# Nanobody variants against a Neochlamydia ABC transporter ATPase

The target is the ATPase component of an ABC-type cobalamin/Fe3+-siderophore transport system from unclassified Neochlamydia.

Target sequence: MDWRYYVTPAFIARTTEGTVEIRRLDTDQWEDKSFNQDIFHLIEQDGYSVPEAEALTIHEKYKTLLNH

Starting nanobody (VHH), numbered sequentially along the chain: QLQLQESGPGLVKPSETLSLTCTVSGGYSIINSLFWGWIRQPPGKGLEWIGHIHLVEGPTYNPSLENRVTISVDTSKNQFSLKLSSVTAADTAVYYCARLRSVGLSRYNLYFDYRGQGTLVTVSS

Here is the predicted structure of the unmutated complex.
């Protein structure tokens, strides 16, 4: 399974074949949001693509900045 | 509905620090975008990029200004700021705050998609 990773204003996301998941700040788990078209649009309008390692680093920075 | 408003002194003495604040409003939060920035237009000249800040990774500055510029964000106040130290008459300009967005999902290809009305800062004795 070939995931693509993204940074968005409030979370990191990953996509594969019509699936989108966001990384929860409170659980450090991936949550399926494929039913939510607003998530796909957020990635396209306000996000950018990154390697997995960079996304996970930014996720940890979000936990500090957003008090999670 | 995004609104950006620059505020700060319109007159700054040479050698002192220019300090501006941008307030994000209109039902929009500073955490709703990844990139916020500052541009300026000196009298009779084109727009000049000063720098921008990534919400969690910090600022990137125009190399010609980087020794004198600081951009920071205060998420609790929904504001970001510009400080430009050691000003001279060459720093007289209209200063704009702005939101940046990526092109083609690349953090290295950014454009200013919205900016404030601008505020004139004059450097004079």
């Amino acid at each position: 399974m070939d995931w693509r990773y993204y940074v968005t204003p409030a979370f990191i996301a990953r996509t594969t074949e019509g699936t989108v998941e966001i990384r929860r700040l409170d659980t450090d788990q991936w949550e399926d949001k494929s039913f939510n078209q607003d998530i796909f649009h957020l990635i396209e309008q306000d996000g950018y693509s990154v390697p997995e390692a960079e996304a996970l680093t930014i996720h940890e920075k979000y936990k500090t900045l957003l008090n999670h | 509905q995004l609104q950006l408003q620059e505020s700060g002194p319109g007159l700054v003495k040479p050698s002192e620090t220019l300090s501006l604040t941008c307030t994000v409003s209109g039902g929009y939060s500073i955490i709703n975008s990844l990139f916020w920035g500052w541009i300026r237009q000196p009298p009779g000249k084109g727009l000049e990029w000063i720098g921008h800040i990534h919400l969690v990774e910090g600022p990137t500055y125009n190399p010609s200004l980087e020794n004198r510029v600081t951009i920071s964000v205060d998420t609790s106040k929904n504001q970001f700021s510009l400080k430009l130290s050691s000003v001279t008459a060459a720093d007289t300009a209209v200063y704009y705050c702005a939101r940046l967005r990526s092109v083609g999902l690349s953090r290295y290809n950014l454009y200013f998609d919205y900016r404030g009305q601008g505020t004139l800062v004059t450097v004079s004795s």

All structures and effects on binding are computed rather than measured.

## Step 1: F35P

The CDR1 mutation F35P scores far below the starting design, which remains the incumbent. Binder Phe35 lies against target Tyr48, whereas the proline variant cannot be placed reliably on the target. Proline removes the aromatic ring and constrains the backbone, and either change could be responsible.

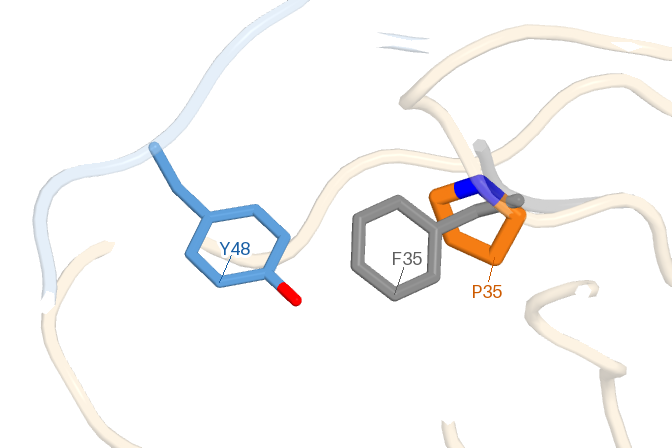
F35P near target Tyr48, overlaid on the earlier pose, with the old side chain gray, the new one orange and the target blue. These views use one predicted model apiece and draw its polar contacts as dashes; the description keeps to bonds found in a majority of the models.

## Step 2: L55I

L55I, in CDR2, scores about level with the incumbent and is not kept. Binder Leu55 rests on target Leu65, while isoleucine only grazes that residue and Tyr62. The position seems to tolerate looser packing from a similar hydrophobic side chain.

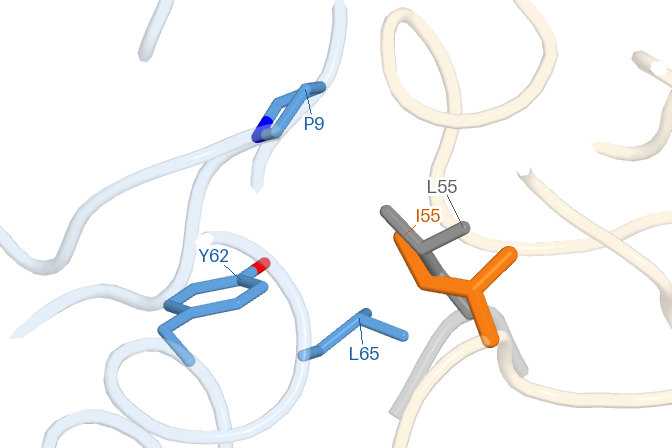
L55I with target Pro9, Tyr62 and Leu65.

## Step 3: F35L

With F35L, the nanobody is predicted to bind far worse. The ring that meets target Tyr48 is again removed, and no dependable binding mode emerges. Leucine is hydrophobic and lacks proline's backbone constraint, so steps 1 and 3 together suggest a need for phenylalanine's size or flat aromatic face.

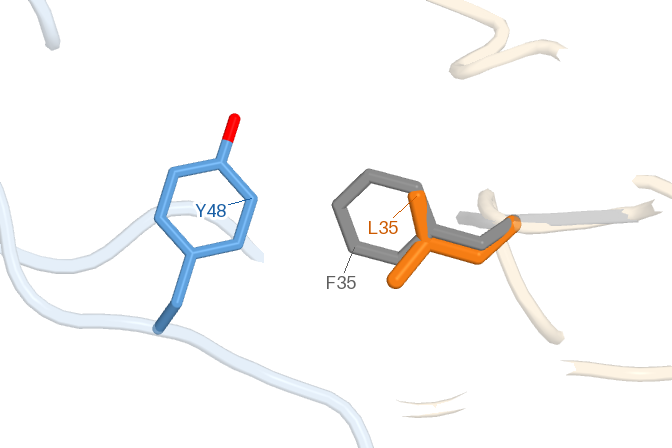
F35L overlaid on the earlier pose, beside target Tyr48.

## Step 4: S102P

The CDR3 mutation S102P is predicted to stabilize the complex, and this variant becomes the incumbent. Binder Ser102 hydrogen-bonds to the backbone of target Gly47. Proline gives up that bond and packs against target Asp46, Gly47 and Tyr48, while binder Leu105 gains contact with target Ile43. The rigid ring may hold CDR3 in a shape that suits this surface.

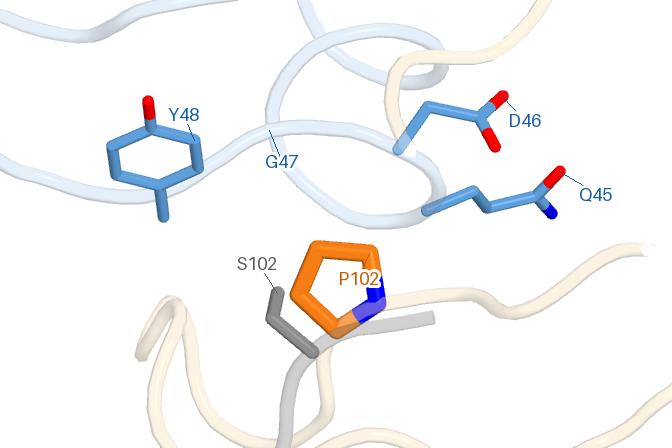
S102P with target Gln45, Asp46, Gly47 and Tyr48.

## Step 5: L34S and R107M

Together, L34S in CDR1 and R107M in CDR3 score far below the incumbent. Binder Leu34 covers target Val7, Thr8, Pro9 and Tyr48, and binder Arg107 lies on Tyr48 while forming a salt bridge with target Glu54. The variant's placement is uncertain. Losing either the hydrophobic bulk or the positive charge could account for the drop.

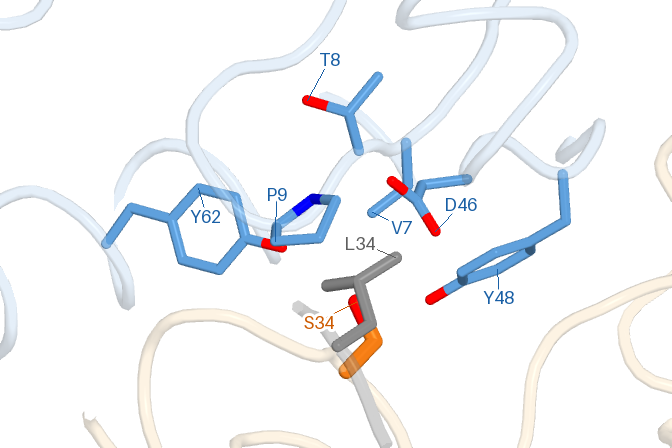
L34S with target Val7, Thr8, Pro9 and Tyr48.

## Step 6: P102M

P102M is predicted to destabilize the complex. Methionine meets target Asp46, Gly47 and Tyr48 just as proline does, but binder Leu105 loses target Tyr6, Ile43 and Tyr48 and picks up Glu44. This shift suggests that proline's value lies in organizing the loop, which a flexible side chain would do less well.

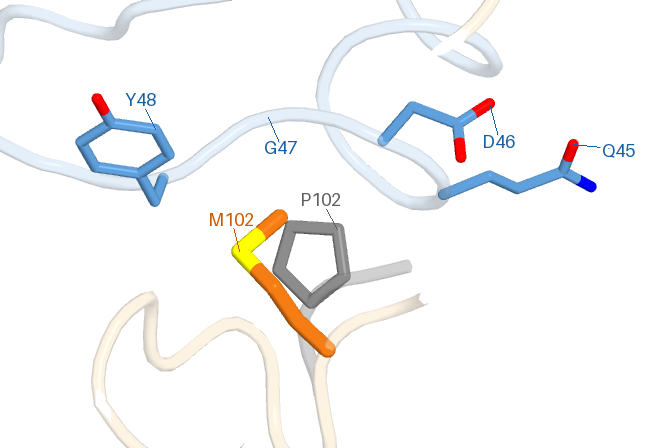
P102M beside target residues Gln45 to Tyr48.

## Step 7: R101S

The CDR3 variant R101S is predicted to bind much worse. Binder Arg101 forms a salt bridge with target Asp46, and with serine there the complex cannot be modelled confidently. Serine is short and neutral, so the missing charge pair is a likely cause.

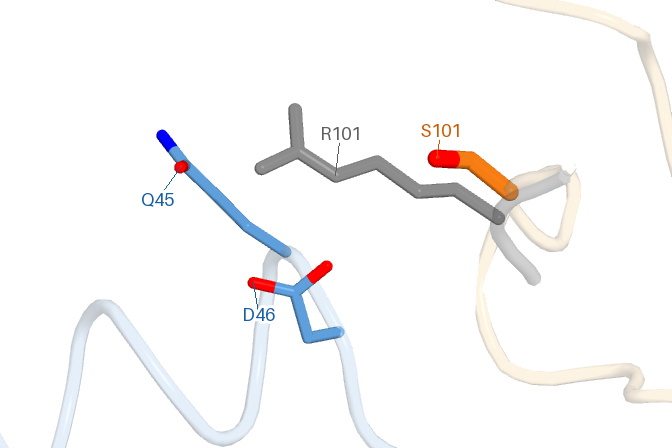
R101S overlaid on the earlier pose, near target Gln45 and Asp46.

## Step 8: N32W and L105F

Combining N32W in CDR1 with L105F in CDR3 scores above the incumbent, and both mutations are carried forward. Binder Phe105 keeps leucine's packing on target Tyr6, Ile43 and Tyr48 and its backbone pairing with Ser49, adding contact with Glu44 and further hydrogen bonding to Ser49. Binder Val56 also reaches target Ile58. Binder Trp32, like asparagine, only brushes target Pro9. Fuller packing by the phenyl ring is a plausible explanation, but neither mutation is tested alone.

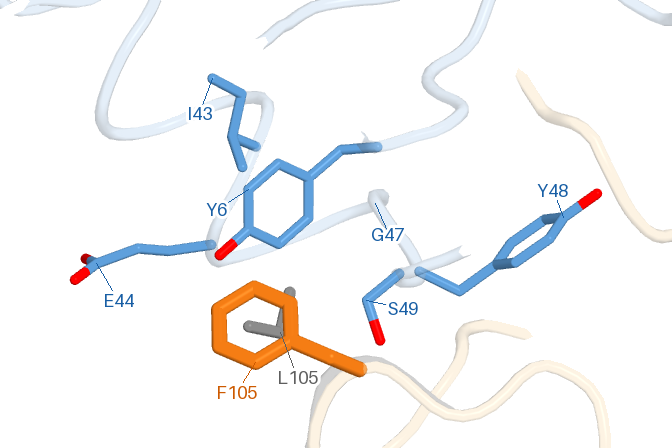
L105F with target Tyr6, Ile43, Glu44, Tyr48 and Ser49.

## Step 9: I31K

I31K, in CDR1, is predicted to destabilize the complex severely. Binder Ile31 packs against target Leu66, whereas lysine only skims target Pro9 and Leu65. Binder Leu55 and Val56 also lose target Leu65 and Ile58, respectively. A charged side chain probably suits this hydrophobic helix face poorly.

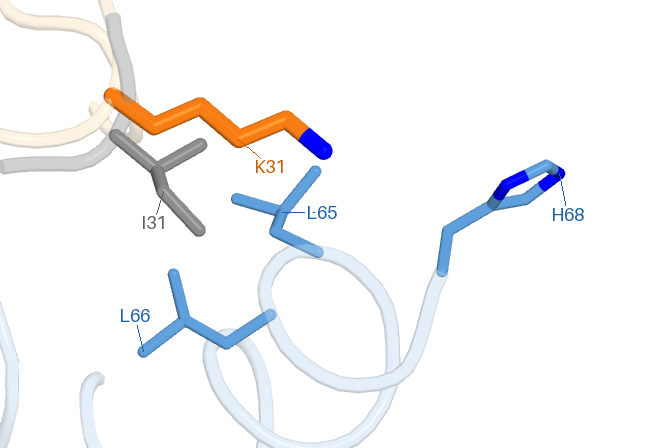
I31K with target Leu65, Leu66 and His68.

## Step 10: I31H

At the same position, I31H scores far below the incumbent. Histidine hardly reaches target Pro9 and Leu66, and binder Leu34, Leu55 and Arg101 lose their packing on target Val7, Leu65 and Asp46, respectively. Both polar replacements disturb other contacts, suggesting that isoleucine helps seat the wider interface.

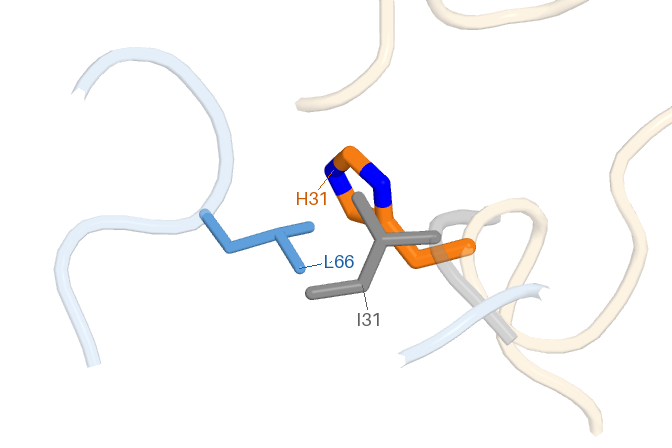
I31H beside target Leu66.

## Step 11: S33I and P102L

Pairing S33I in CDR1 with P102L gives a variant predicted to bind far worse. Binder Ser33 has only marginal contact with target Pro9, while binder Pro102 sits against target Asp46 and Tyr48. No reliable arrangement is found for the variant. Loss of the proline would fit step 6, although isoleucine may contribute.

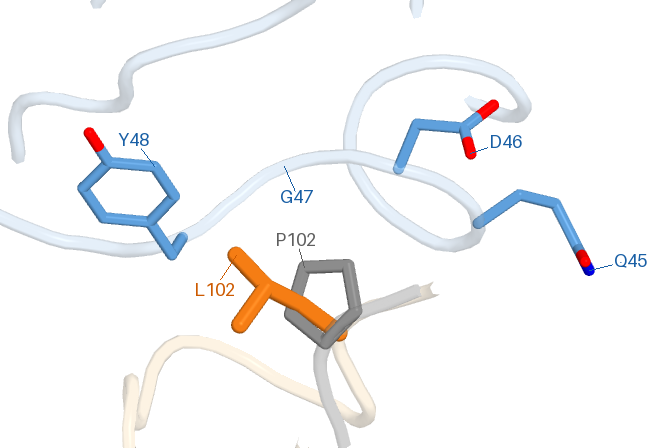
P102L overlaid on the earlier pose, with target residues Gln45 to Tyr48.

## Step 12: F35Y and F105G

F35Y with F105G scores far below the incumbent. Both binder phenylalanines contact target Tyr48, and Phe105 also covers target Tyr6, Ile43 and Glu44. The variant has no trustworthy docked structure. Glycine removes a large side chain and may loosen CDR3, so the effect of tyrosine's added hydroxyl cannot be judged separately.

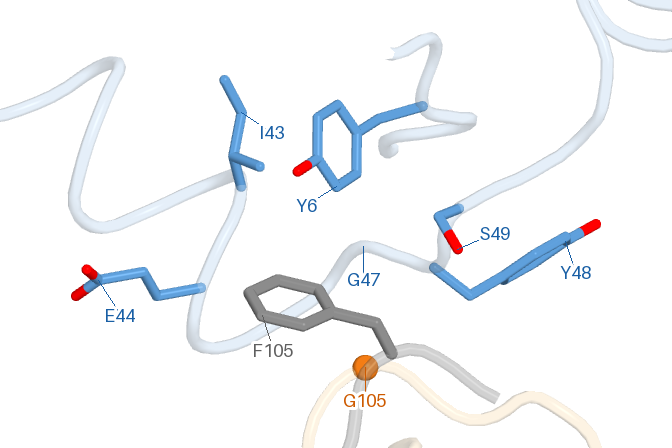
F105G with target Tyr6, Ile43, Glu44, Tyr48 and Ser49.

## Step 13: S33E and H54L

S33E and the CDR2 mutation H54L are together predicted to destabilize the complex greatly. Binder His54 both packs against and hydrogen-bonds to target Tyr48, and a leucine side chain cannot supply that bond. Glutamate, replacing a serine that grazes target Pro9, might be repelled by target Asp46. Both explanations are tentative because the variant's position is unresolved.

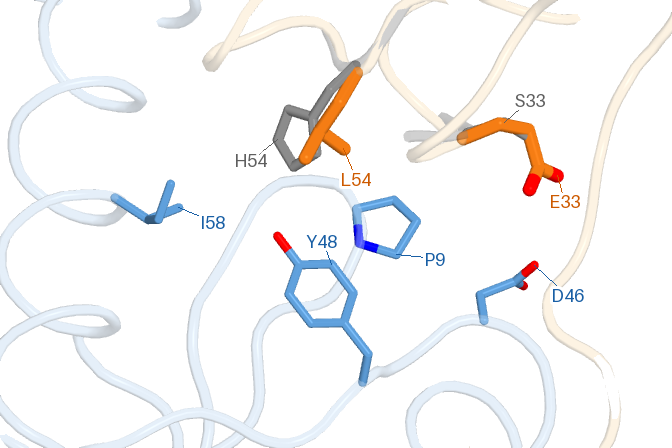
H54L and S33E overlaid on the earlier pose, with target Pro9, Asp46, Tyr48 and Ile58.

## Step 14: P59A and V103R

With P59A in CDR2 and V103R in CDR3, the nanobody is predicted to bind better and becomes the incumbent. Neither position touches the target consistently, before or after. Binder Arg101 stops packing against target Asp46 but keeps the salt bridge. The contacts do not explain the gain, and neither mutation can be credited alone.

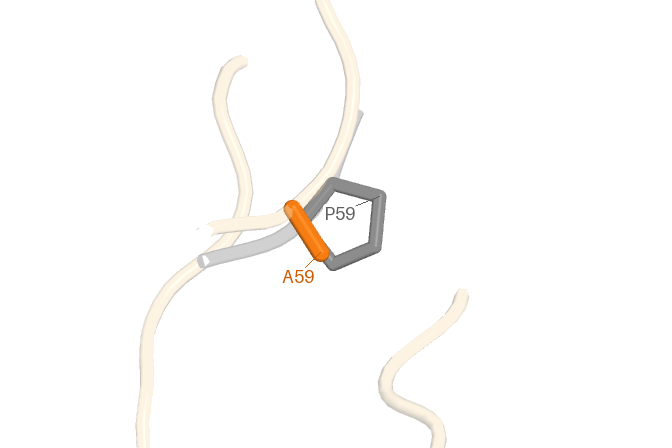
P59A, with no target residue close enough to be drawn.

## Step 15: V56Y

The CDR2 mutation V56Y scores far below the new incumbent. Binder Val56 nestles among target Ile58, Lys61, Tyr62 and Leu65. Tyrosine retains packing only with Tyr62 and Leu65, although its backbone hydrogen-bonds to Lys61 and binder Arg107 regains its salt bridge with target Glu54. The ring is probably too bulky to fit this helix surface as valine does.

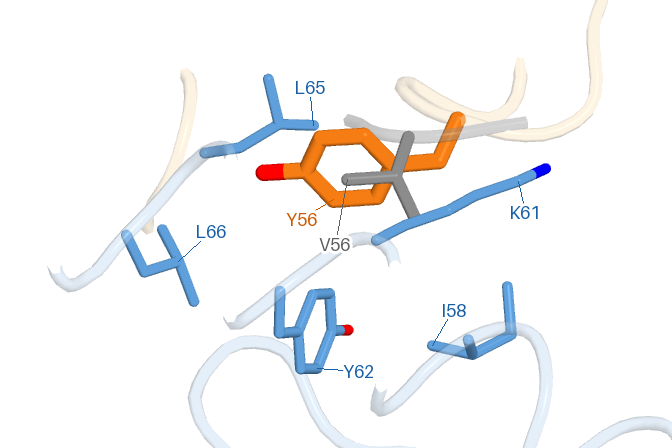
V56Y with target Ile58, Lys61, Tyr62 and Leu65.

## Step 16: S33M

On its own, S33M is predicted to bind worse. Where serine merely brushes target Pro9, methionine packs against target Asp46. Binder Leu34 exchanges target Val7 for Tyr62, and binder Phe105 regains contact with target Tyr48. The added contacts bring no net benefit, perhaps because the longer side chain displaces its neighbour Leu34.

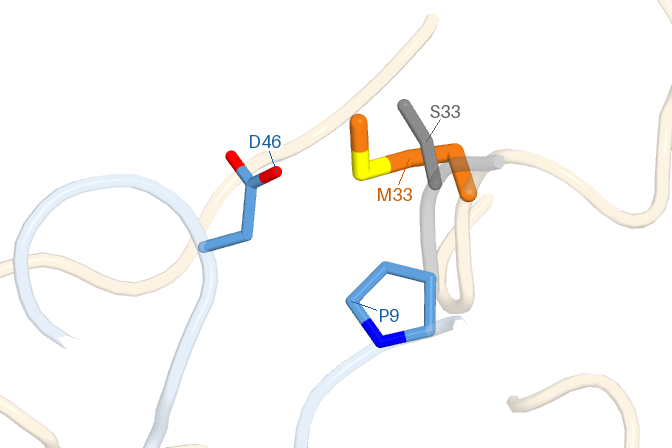
S33M with target Pro9 and Asp46.

## Step 17: F105M and R107M

The double mutation F105M and R107M scores below the incumbent. Binder Met105 preserves the packing on target Tyr6, Ile43 and Glu44 and the backbone bond to Ser49, and binder Met107 still lies on target Tyr48. These unchanged contacts leave the result unexplained, though the loss of a rigid ring or a positive charge may matter.

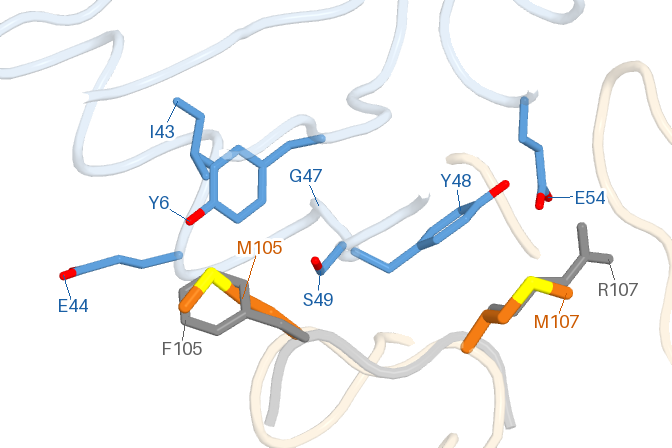
F105M and R107M with target Tyr6, Ile43, Glu44, Tyr48, Ser49 and Glu54.

## Step 18: L34H and H54V

L34H combined with H54V is predicted to destabilize the complex strongly. Binder His34 hydrogen-bonds to the backbone of target Thr8 but loses Val7, while binder Val54 scarcely reaches target Tyr48 and cannot hydrogen-bond to it. Binder Leu55 and Val56 also lose packing along the target helix. New polar contacts, including one from binder Glu57 to target Tyr48, apparently fail to compensate.

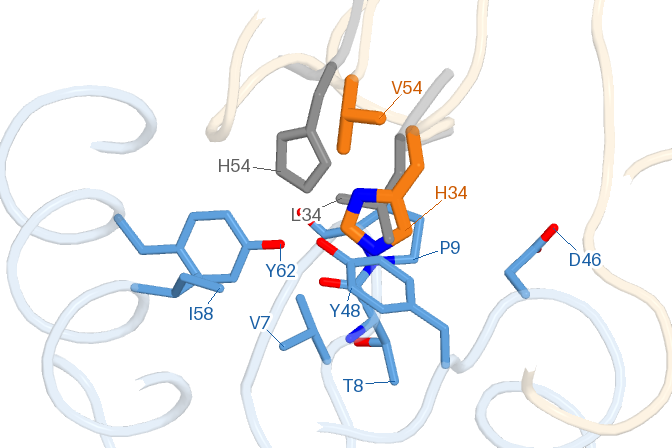
L34H and H54V with target Val7, Thr8, Pro9, Tyr48 and Ile58.

## Step 19: S33Y and L34V

The variant carrying S33Y and L34V scores below the incumbent. Binder Tyr33 gains packing on target Asp46, and binder Arg107 pairs with target Glu54. However, binder Val34 keeps only target Pro9, losing Val7, Thr8 and Tyr48. Valine may be too short for this patch, and step 16 suggests that bulk at position 33 could add to the cost.

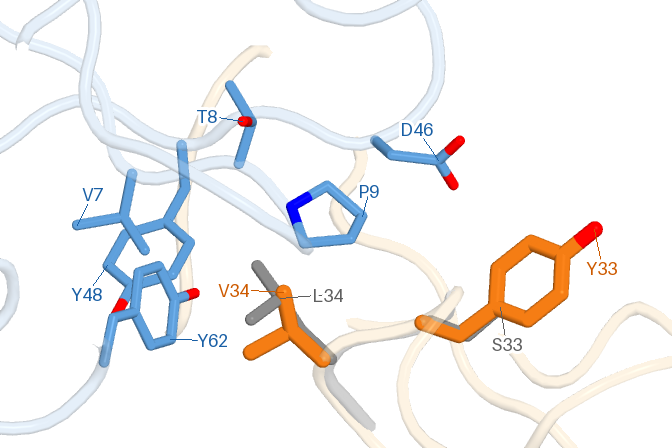
L34V and S33Y with target Val7, Thr8, Pro9, Asp46 and Tyr48.

## Final design and target preferences

The best design is the incumbent from step 14, carrying N32W, P59A, S102P, V103R and L105F. It scores far above the start, and its interface is predicted with moderate confidence.

Final sequence: QLQLQESGPGLVKPSETLSLTCTVSGGYSIIWSLFWGWIRQPPGKGLEWIGHIHLVEGATYNPSLENRVTISVDTSKNQFSLKLSSVTAADTAVYYCARLRPRGFSRYNLYFDYRGQGTLVTVSS

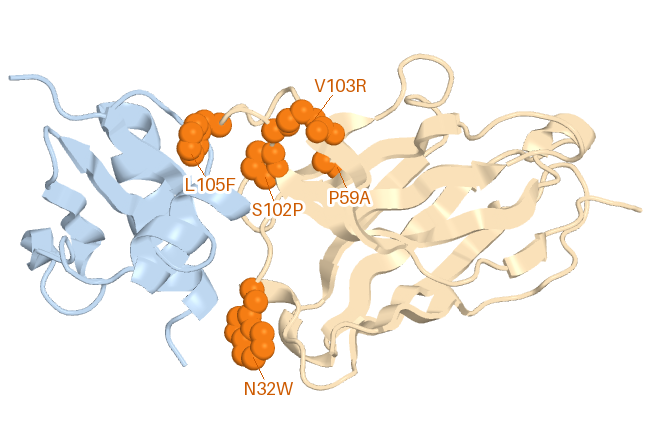
The final complex, with the target pale blue, the binder pale orange and side chains that differ from the start as orange spheres.

The predictions favor a binder that surrounds target Tyr48. In the nanobody, this means phenylalanine at 35, a hydrogen-bonding histidine at 54, Arg107 alongside, and a leucine at 34 long enough to reach target Val7 to Pro9 as well. CDR3 fares best with a positive charge at 101 facing target Asp46, proline at 102, and a large hydrophobic residue such as phenylalanine at 105, whose backbone pairs with target Ser49. The evidence for positions 34, 54, 105 and 107 comes only from paired mutations.

Along the target helix from Ile58 to Leu66, the predictions favor aliphatic binder residues: isoleucine at 31, leucine or isoleucine at 55, and a compact valine at 56. They disfavor polar residues at 31, added bulk at 33 or 56, and removal of the ring at 35, the charge at 101 or the proline at 102. In these variants, trading close hydrophobic packing for extra polar contacts is predicted to weaken binding.